Shaping a minibinder for a DUF1440 domain-containing protein

The target is a DUF1440 domain-containing protein from the Telluria group: MNQFFTVDANTRGTASTALLGAVAGAVGVWALDRVDWLMWNREDPRARAQTIRVRPGGEPPSHALVTKVEEFTGLNSTERQHDIAGNITHYSIGIAPAAGYALMRGKMPGNGVSRGALFGLSLFLMQDEALNSLGGLGAKPGAYPWQAHARGLIAHVVYGLTTEFVLNMMDRKKN

The starting binder is: MASFFEGSPKQQAKVFKELLIFEYKELKKEGLSDDEALQKAILRVLEMMEDAGNEKAAERFLDSL

Predicted complex (target, then binder):
């Protein structure tokens, strides 16, 4: 009873907060991709080729998931259609956790910077270092060059910090 | 949620093209002729793809030539 009335007096509803988290997460994925692209372009060509070589089907997890869907459904997609679907999947995988983060971040210990960094780091460890390998969407972590791990870590911390920053900006505008 | 290039078929082809150029330049530094360096660089890229057992990546590389 009291939580409902107290929250509603100065706080967004659950759906509104999740929507703001989704927006912040989309910006976070955009920032992740920029950092990743910059690092990738400076990376040793042999390391980049090794990353592509060891992936199931030569694809990263988002596109490997699209491949599994295409195989299950019998859909034949063009290279462009496959890439678009993979990018939609890529953004969806970042947007959904950010909506959840927006709902939970007020209950997390620490300051905004530490929470954003922890969010990004936790997502990297769960998705890239565990779930993608266990789900057959990526190779075992040990098969990748160290540069892939370093790039992924840094890019996901940027994602988490960017998501938190955008959420803070939205909170300031409402105040 | 991996890098943008983890999901781009165009970027996969670019990766192997850039590797080819890199290997060619390294072989030229070792003193090989243009033709020898190119042939050997192509073989190195194809062997890397075959060692991974990744037919999709090999097809994308061949299509990019």

Every structure and every effect on binding described here comes from computation, and none has been measured.

The first step combines F16E and E23Q. In the binder's first helix, Phe16 rests on the target's Ala49 and Ile52, and Glu23 forms a salt bridge with the target's Arg46. Is this variant predicted to bind worse than the starting design, our baseline? Yes, far worse, and it is dropped. It has no reliable modelled placement. A charge on a nonpolar patch and a lost ion pair could both hurt, but their effects cannot be separated.

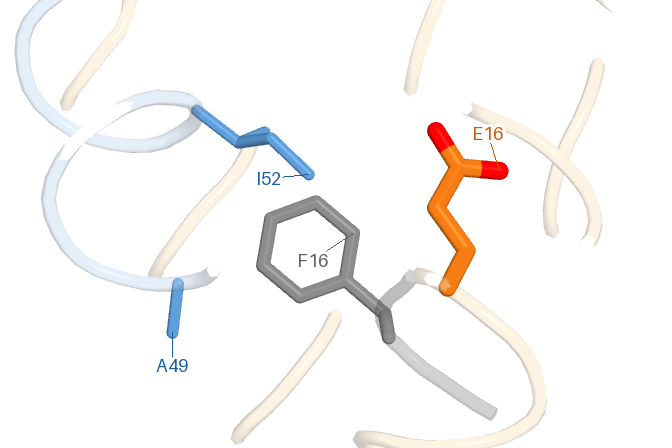
F16E beside the target's Ala49 and Ile52, with the old side chain gray, the new one orange and target residues blue. Dashes in these pictures mark polar contacts in a single prediction; the text counts only contacts that most of the models share.

L19V shortens a first-helix leucine that lies against the target's Pro45 and Arg46. Would swapping it in improve predicted binding? No, it is a setback, and the baseline stays. The variant cannot be placed with confidence. Valine has less reach and, being branched near the backbone, suits a helix less well, which may explain the loss.

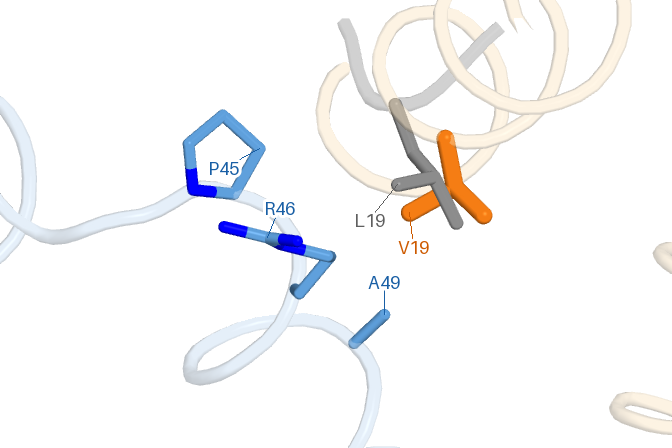
L19V with the target's Pro45, Arg46 and Ala49.

M1L alters the tip of the binder's opening loop, where Met1 touches the target's Val29, Leu32, Gly94, His156 and Tyr159. What is the predicted consequence for binding? None, so Met1 stays. Leu1 keeps the target's Leu32, Gly94 and His156 as neighbours and adds His90 and Ile93. One flexible nonpolar side chain seems able to stand in for another here.

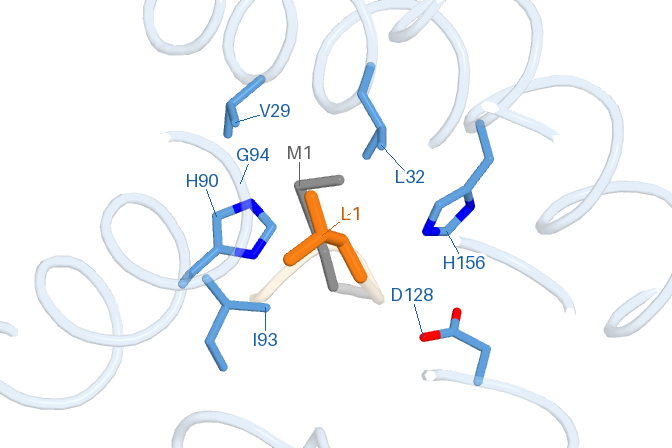
M1L among the target's Val29, Leu32, His90, Ile93, Gly94 and His156.

E6Q removes the charge from a residue in the same loop that pairs with the target's Arg55. Would this variant be preferred for engaging the target? Yes, it is predicted to bind far better and becomes the baseline. Gln6 hydrogen-bonds to the target's Asp36 and lies against Trp37 and Trp40, while the binder's Phe5 moves from Trp37 to the target's His63 and His82. A neutral amide can donate a hydrogen bond to an aspartate that would repel glutamate, probably letting the loop settle in a better place.

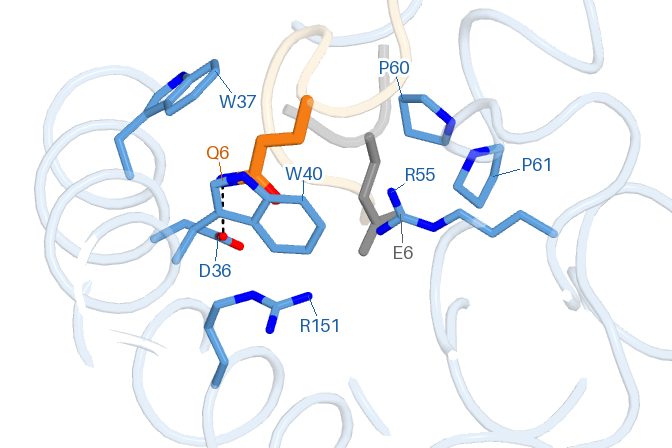
E6Q with the target's Asp36, Trp37, Trp40 and Arg55.

The binder's Met1 now touches the target's His156 and bonds through its backbone to Asp128. Hypothetically, would M1Y make binding worse or better? Worse, by prediction, so it is set aside. Tyr1 lies against the target's Asp128, Tyr144, Ala148 and His149, the binder shifts, and its Phe5 leaves the target's His63 and His82. The rigid ring may draw the loop out of position.

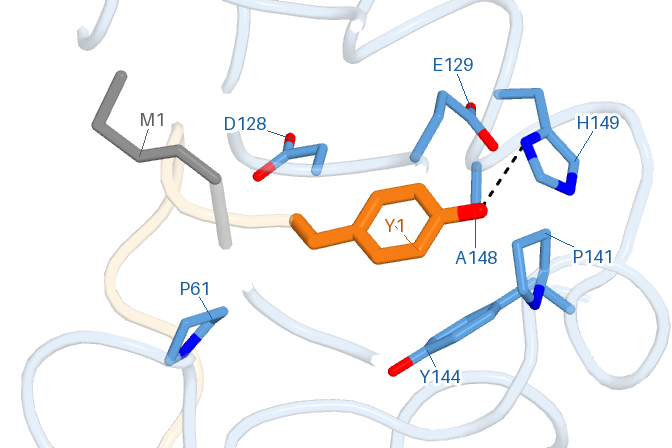
M1Y, with the old binder laid onto the new pose, near the target's Asp128, Tyr144, Ala148 and His149.

A2G and R60Y come together. The binder's Ala2, in the opening loop, touches the target's Pro60, and its Arg60, in the third helix, forms a salt bridge with the target's Glu79. Does this variant outperform the baseline? Yes, it is predicted to, and both substitutions are carried forward. Gly2 has no lasting contact, while Tyr60 both hydrogen-bonds to Glu79 and packs against it. The binder's Ala52 also gains a backbone hydrogen bond with the target's Gly57. Either a freer loop or the tyrosine's fit could be responsible.

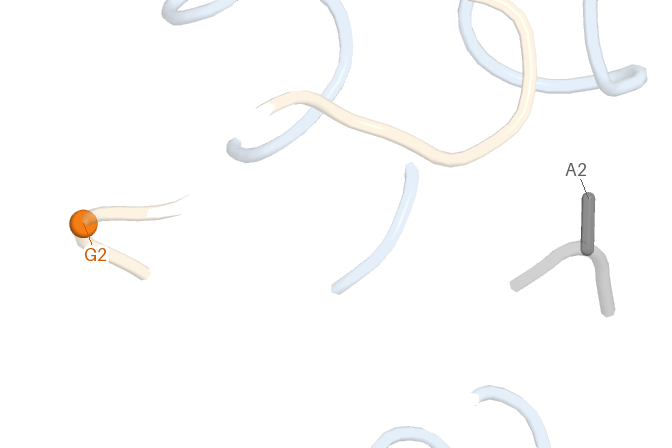
A2G, with the old binder laid onto the new pose and no target residue near enough to draw.

F4Y and D51N change a loop residue that grazes the target's Trp37 and a second-helix residue that forms a salt bridge with the target's Arg53. Is this variant expected to bind worse than the baseline? Yes, and it is dropped. Tyr4 only brushes the target's Pro60 and Asn87, Asn51 touches Arg53 without the ion pair, and the binder's Ala52 loses its hold on the target's Ile52 and Gly57. The missing charge is a plausible cause, though it is not tested alone.

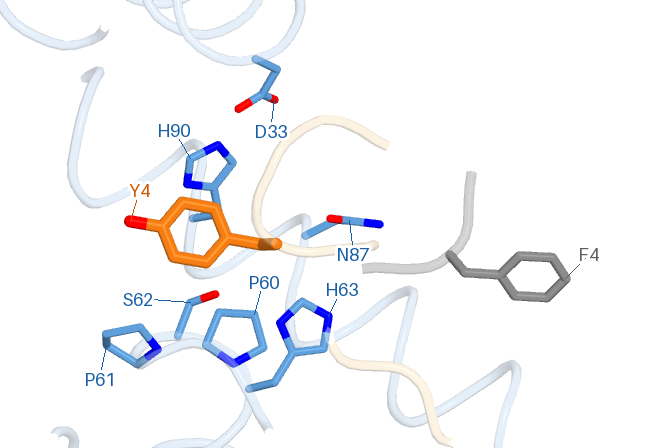
F4Y, with the old binder laid onto the new pose, near the target's Pro60, His63, Asn87 and His90.

G7K and M48Q replace a loop glycine that skims the target's Arg55 and Gly58 to Pro60, and a second-helix methionine resting on the target's Ala49 and Arg53. Would adopting them improve predicted binding? No, it is a setback, and neither is kept. Lys7 pairs with the target's Asp83 and bonds to Asn87, and Gln48 bonds to Arg53. But the binder moves, and its Gln6 leaves the target's Asp36 and Trp37. The new polar contacts apparently fail to repay what is displaced.

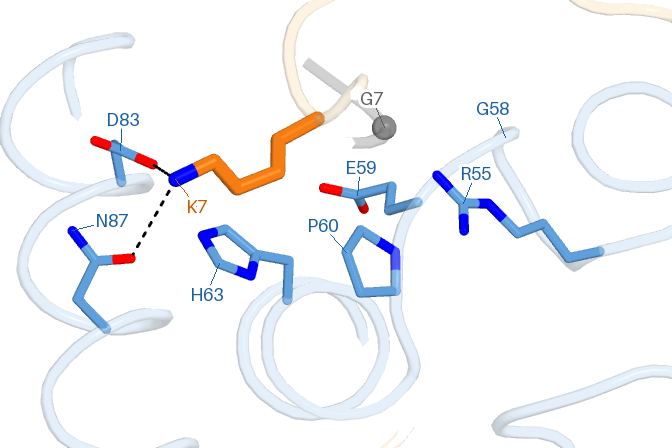
G7K with the target's Pro60, His63, Asp83 and Asn87.

E18I replaces a first-helix glutamate that forms a salt bridge with the target's Arg48. What is the predicted consequence for binding? Decline, and a large one, so Glu18 stays. Ile18 touches the target's Pro45 instead, the binder shifts, and its Gln6 again loses the target's Asp36 and Trp37. The ion pair probably helps hold the helix in register.

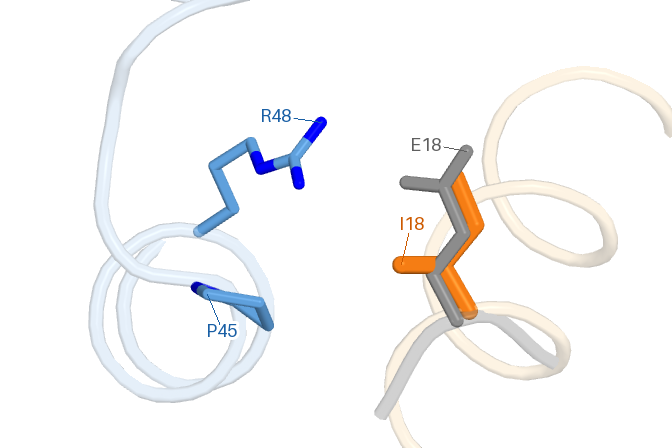
E18I with the target's Pro45 and Arg48.

F16W enlarges the first-helix ring that rests on the target's Ala49 and Ile52. Would this variant be preferred? No, neither it nor the baseline is predicted to bind better, and Phe16 remains. Trp16 keeps those contacts and reaches the target's Arg53, while the binder's Val15 loses the target's Trp40. There seems to be room for a larger ring, but no net reward.

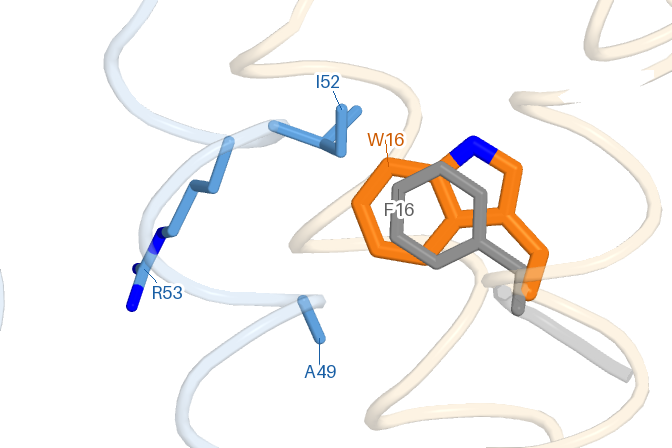
F16W with the target's Ala49, Ile52 and Arg53.

A52W puts bulk in the second helix, where the binder's Ala52 touches the target's Ile52 and shares a backbone hydrogen bond with Gly57. Would that make binding worse or better? Worse, in the prediction, so it is not kept. Trp52 still touches Ile52, but the backbone bond is gone. A large side chain may stop the backbones from approaching closely.

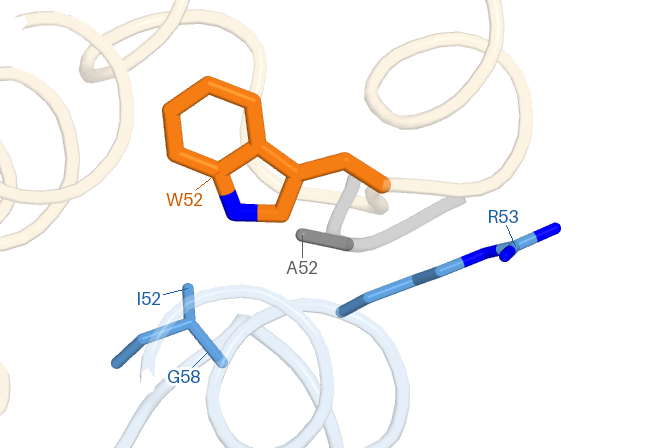
A52W with the target's Ile52, Arg53 and Gly58.

F4A and F5K remove the opening loop's rings: Phe4 grazes the target's Trp37, and Phe5 sits against the target's Pro60, His63 and Asp83. Does this variant outperform the baseline? No, they are predicted to perform alike, and the baseline stands. Ala4 touches the target's His90, and Lys5 makes only glancing contacts. These rings appear to contribute little, unless the substitutions offset each other.

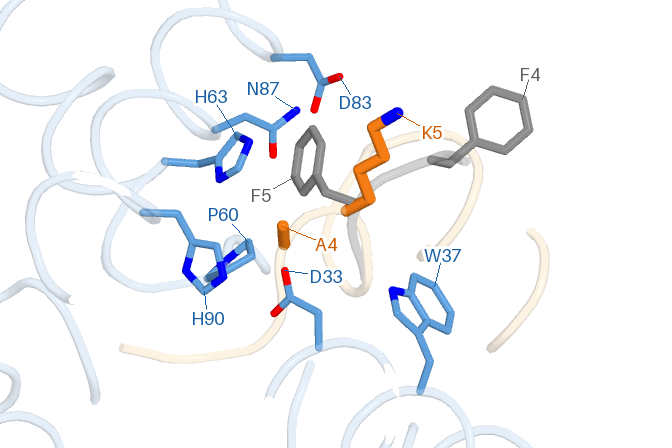
F4A and F5K with the target's Trp37, Pro60, His63, Asp83 and His90.

Q12L replaces a first-helix glutamine that lies against the target's Ile52 and Gly58 and hydrogen-bonds to the backbone of Gly57 and Gly58. Is the variant predicted to bind worse? Yes, far worse, and Gln12 stays. Leu12 keeps the packing but cannot make the hydrogen bonds. The binder shifts, and its Gln6 leaves the target's Asp36, Trp37 and Trp40. The amide's grip on this glycine-rich loop likely anchors the pose.

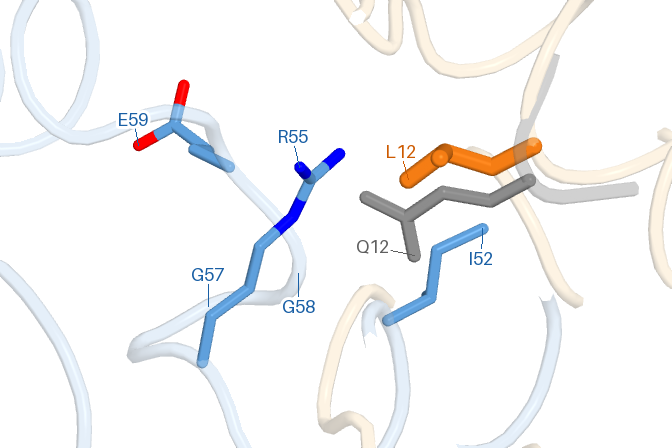
Q12L with the target's Ile52, Gly57 and Gly58.

S3E adds a charge to the opening loop, where Ser3 only brushes the target's Trp37 and Asp83. Would taking it improve predicted binding? No, it is a lateral change and is not adopted. Glu3 merely grazes Trp37, so the position is probably too loosely engaged to matter much.

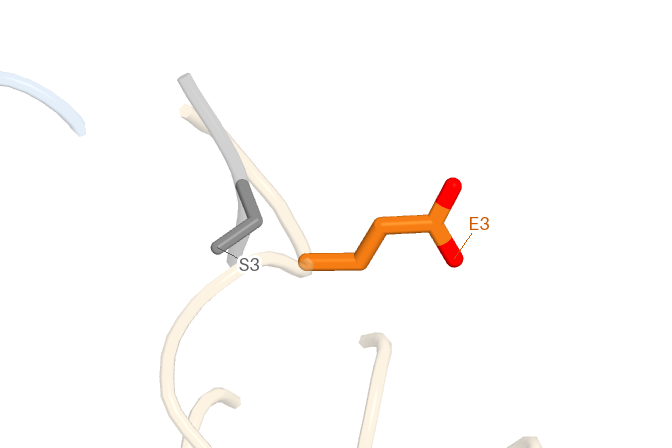
S3E, with the old binder laid onto the new pose and no target residue near enough to draw.

F16M and A52G alter first- and second-helix residues that both touch the target's Ile52. Phe16 also meets the target's Ala49, and Ala52 bonds to the Gly57 backbone. What is the expected effect on binding? Decline, a steep one, and both are discarded. Neither Met16 nor Gly52 keeps a lasting contact. Uncovering Ile52 may be the cost, and glycine may also loosen the helix, but the blame cannot be divided.

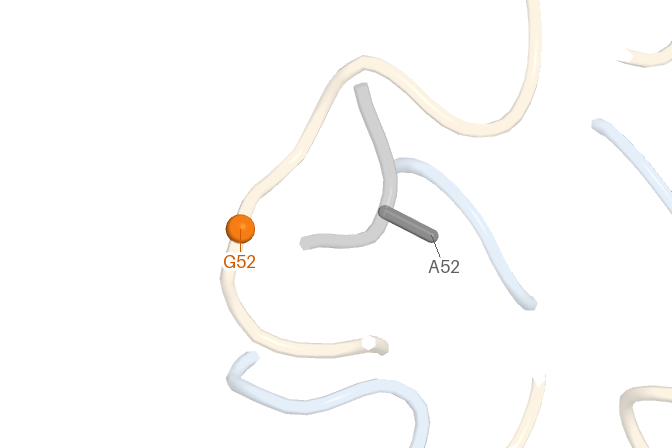
A52G, with the old binder laid onto the new pose and no target residue near enough to draw.

F22M and A52K change the first-helix ring on the target's Pro45 and Arg46, and the second-helix alanine beside the target's Ile52 and Gly57. Would this variant be preferred? No, the baseline is predicted to bind far better and stays. Met22 keeps the same neighbours, while Lys52 touches Ile52 but lacks the backbone bond. That bond disappears with every replacement tried for the binder's Ala52, which suggests alanine fits best, although losing the Phe22 ring could also contribute.

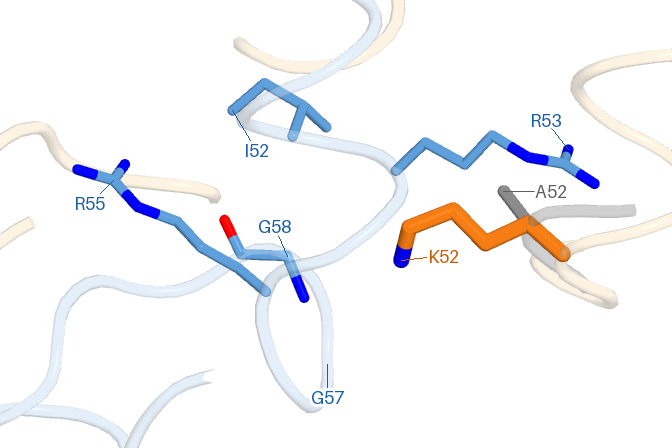
A52K, with the old binder laid onto the new pose, near the target's Ile52, Arg53, Arg55 and Gly57.

L19I and K56Y alter the first-helix leucine, now against the target's Arg46 and Ala49, and a third-helix lysine against the target's Glu79. Would they make binding worse or better? Far worse, by prediction, so neither is kept. No dependable bound arrangement emerges. Isoleucine branches near the backbone as valine does, which fits the L19V result, but the tyrosine may share the blame.

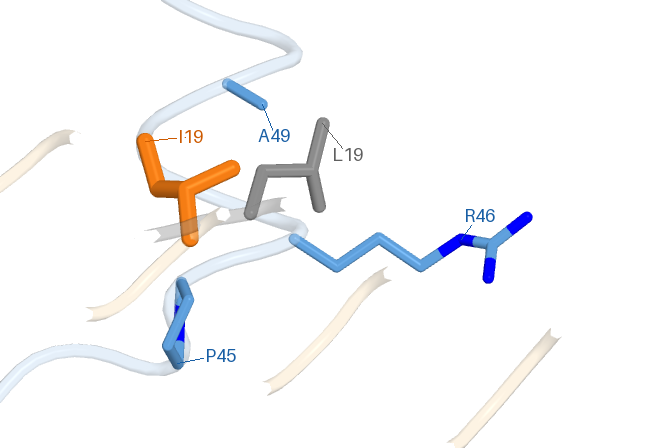
L19I with the target's Pro45, Arg46 and Ala49.

V15F and E23G both fall in the first helix. Val15 nestles among the target's Trp40, Arg48, Ala49 and Ile52, and Glu23 pairs with the target's Arg46. Does this variant outperform the baseline? No, it is predicted to underperform badly and is dropped. Its position on the target is uncertain. The ring may overfill a snug site, while glycine removes an ion pair and weakens the helix; either could account for the result.

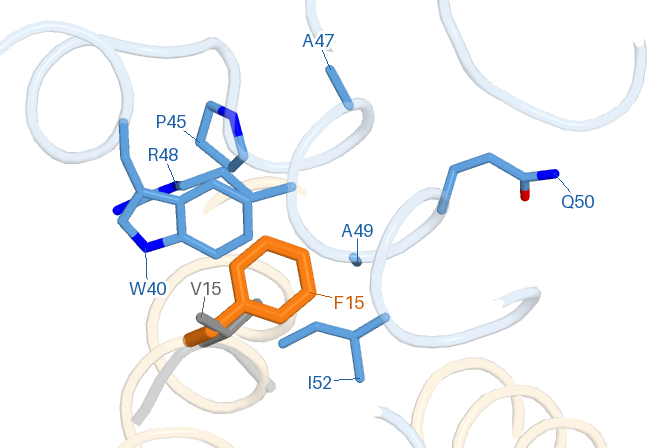
V15F, with the variant laid onto the earlier design's pose, among the target's Trp40, Arg48, Ala49 and Ile52.

K56Q neutralizes the third-helix lysine that lies against the target's Glu79. Is this variant predicted to bind worse? No, it is equivalent, and Lys56 stays. Gln56 hardly reaches Glu79, while the binder's Pro9 comes into contact with it. A positive charge here seems dispensable.

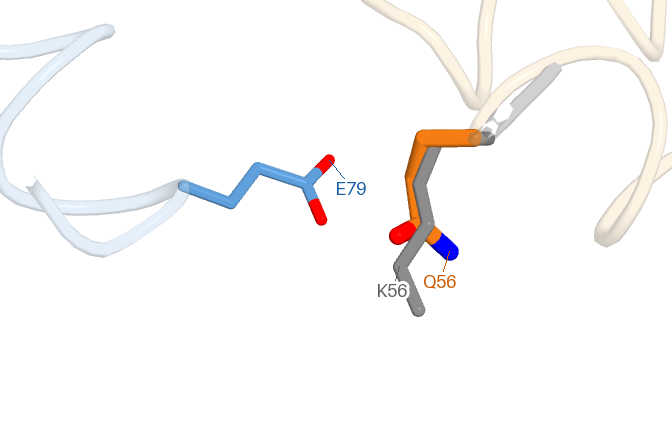
K56Q with the target's Glu79.

The best design overall carries A2G, E6Q and R60Y, and is predicted to bind far better than the start, with a confidently modelled interface: MGSFFQGSPKQQAKVFKELLIFEYKELKKEGLSDDEALQKAILRVLEMMEDAGNEKAAEYFLDSL

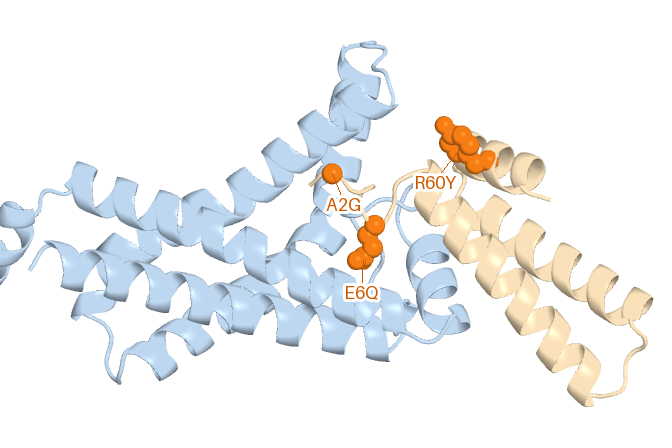
The whole final complex, with the target pale blue, the binder pale orange and side chains that differ from the start as orange spheres.

So what does this target want from a binder? The predictions most clearly favor a neutral amide at binder position 6, facing the target's Asp36, Trp37 and Trp40; a glutamine at 12, bonding to the backbone of the target's Gly57 and Gly58; and an acid at 18, paired with the target's Arg48. They also favor leucine at 19, an aromatic ring at 16 over the target's Ala49 and Ile52, and alanine at 52, close to the target's Gly57.

With less certainty, because these were changed only in pairs, they favor the binder's Val15, Phe22 and Met48 for packing, its Glu23 and Asp51 opposite the target's Arg46 and Arg53, and Gly2 together with Tyr60, which meets the target's Glu79. Binder positions 3, 4, 5 and 56 tolerate some change. The predictions discourage nonpolar replacements at 12 and 18, early branching at 19, bulk at 52, tyrosine at 1, and new contacts that come at the price of pulling Gln6 from its site.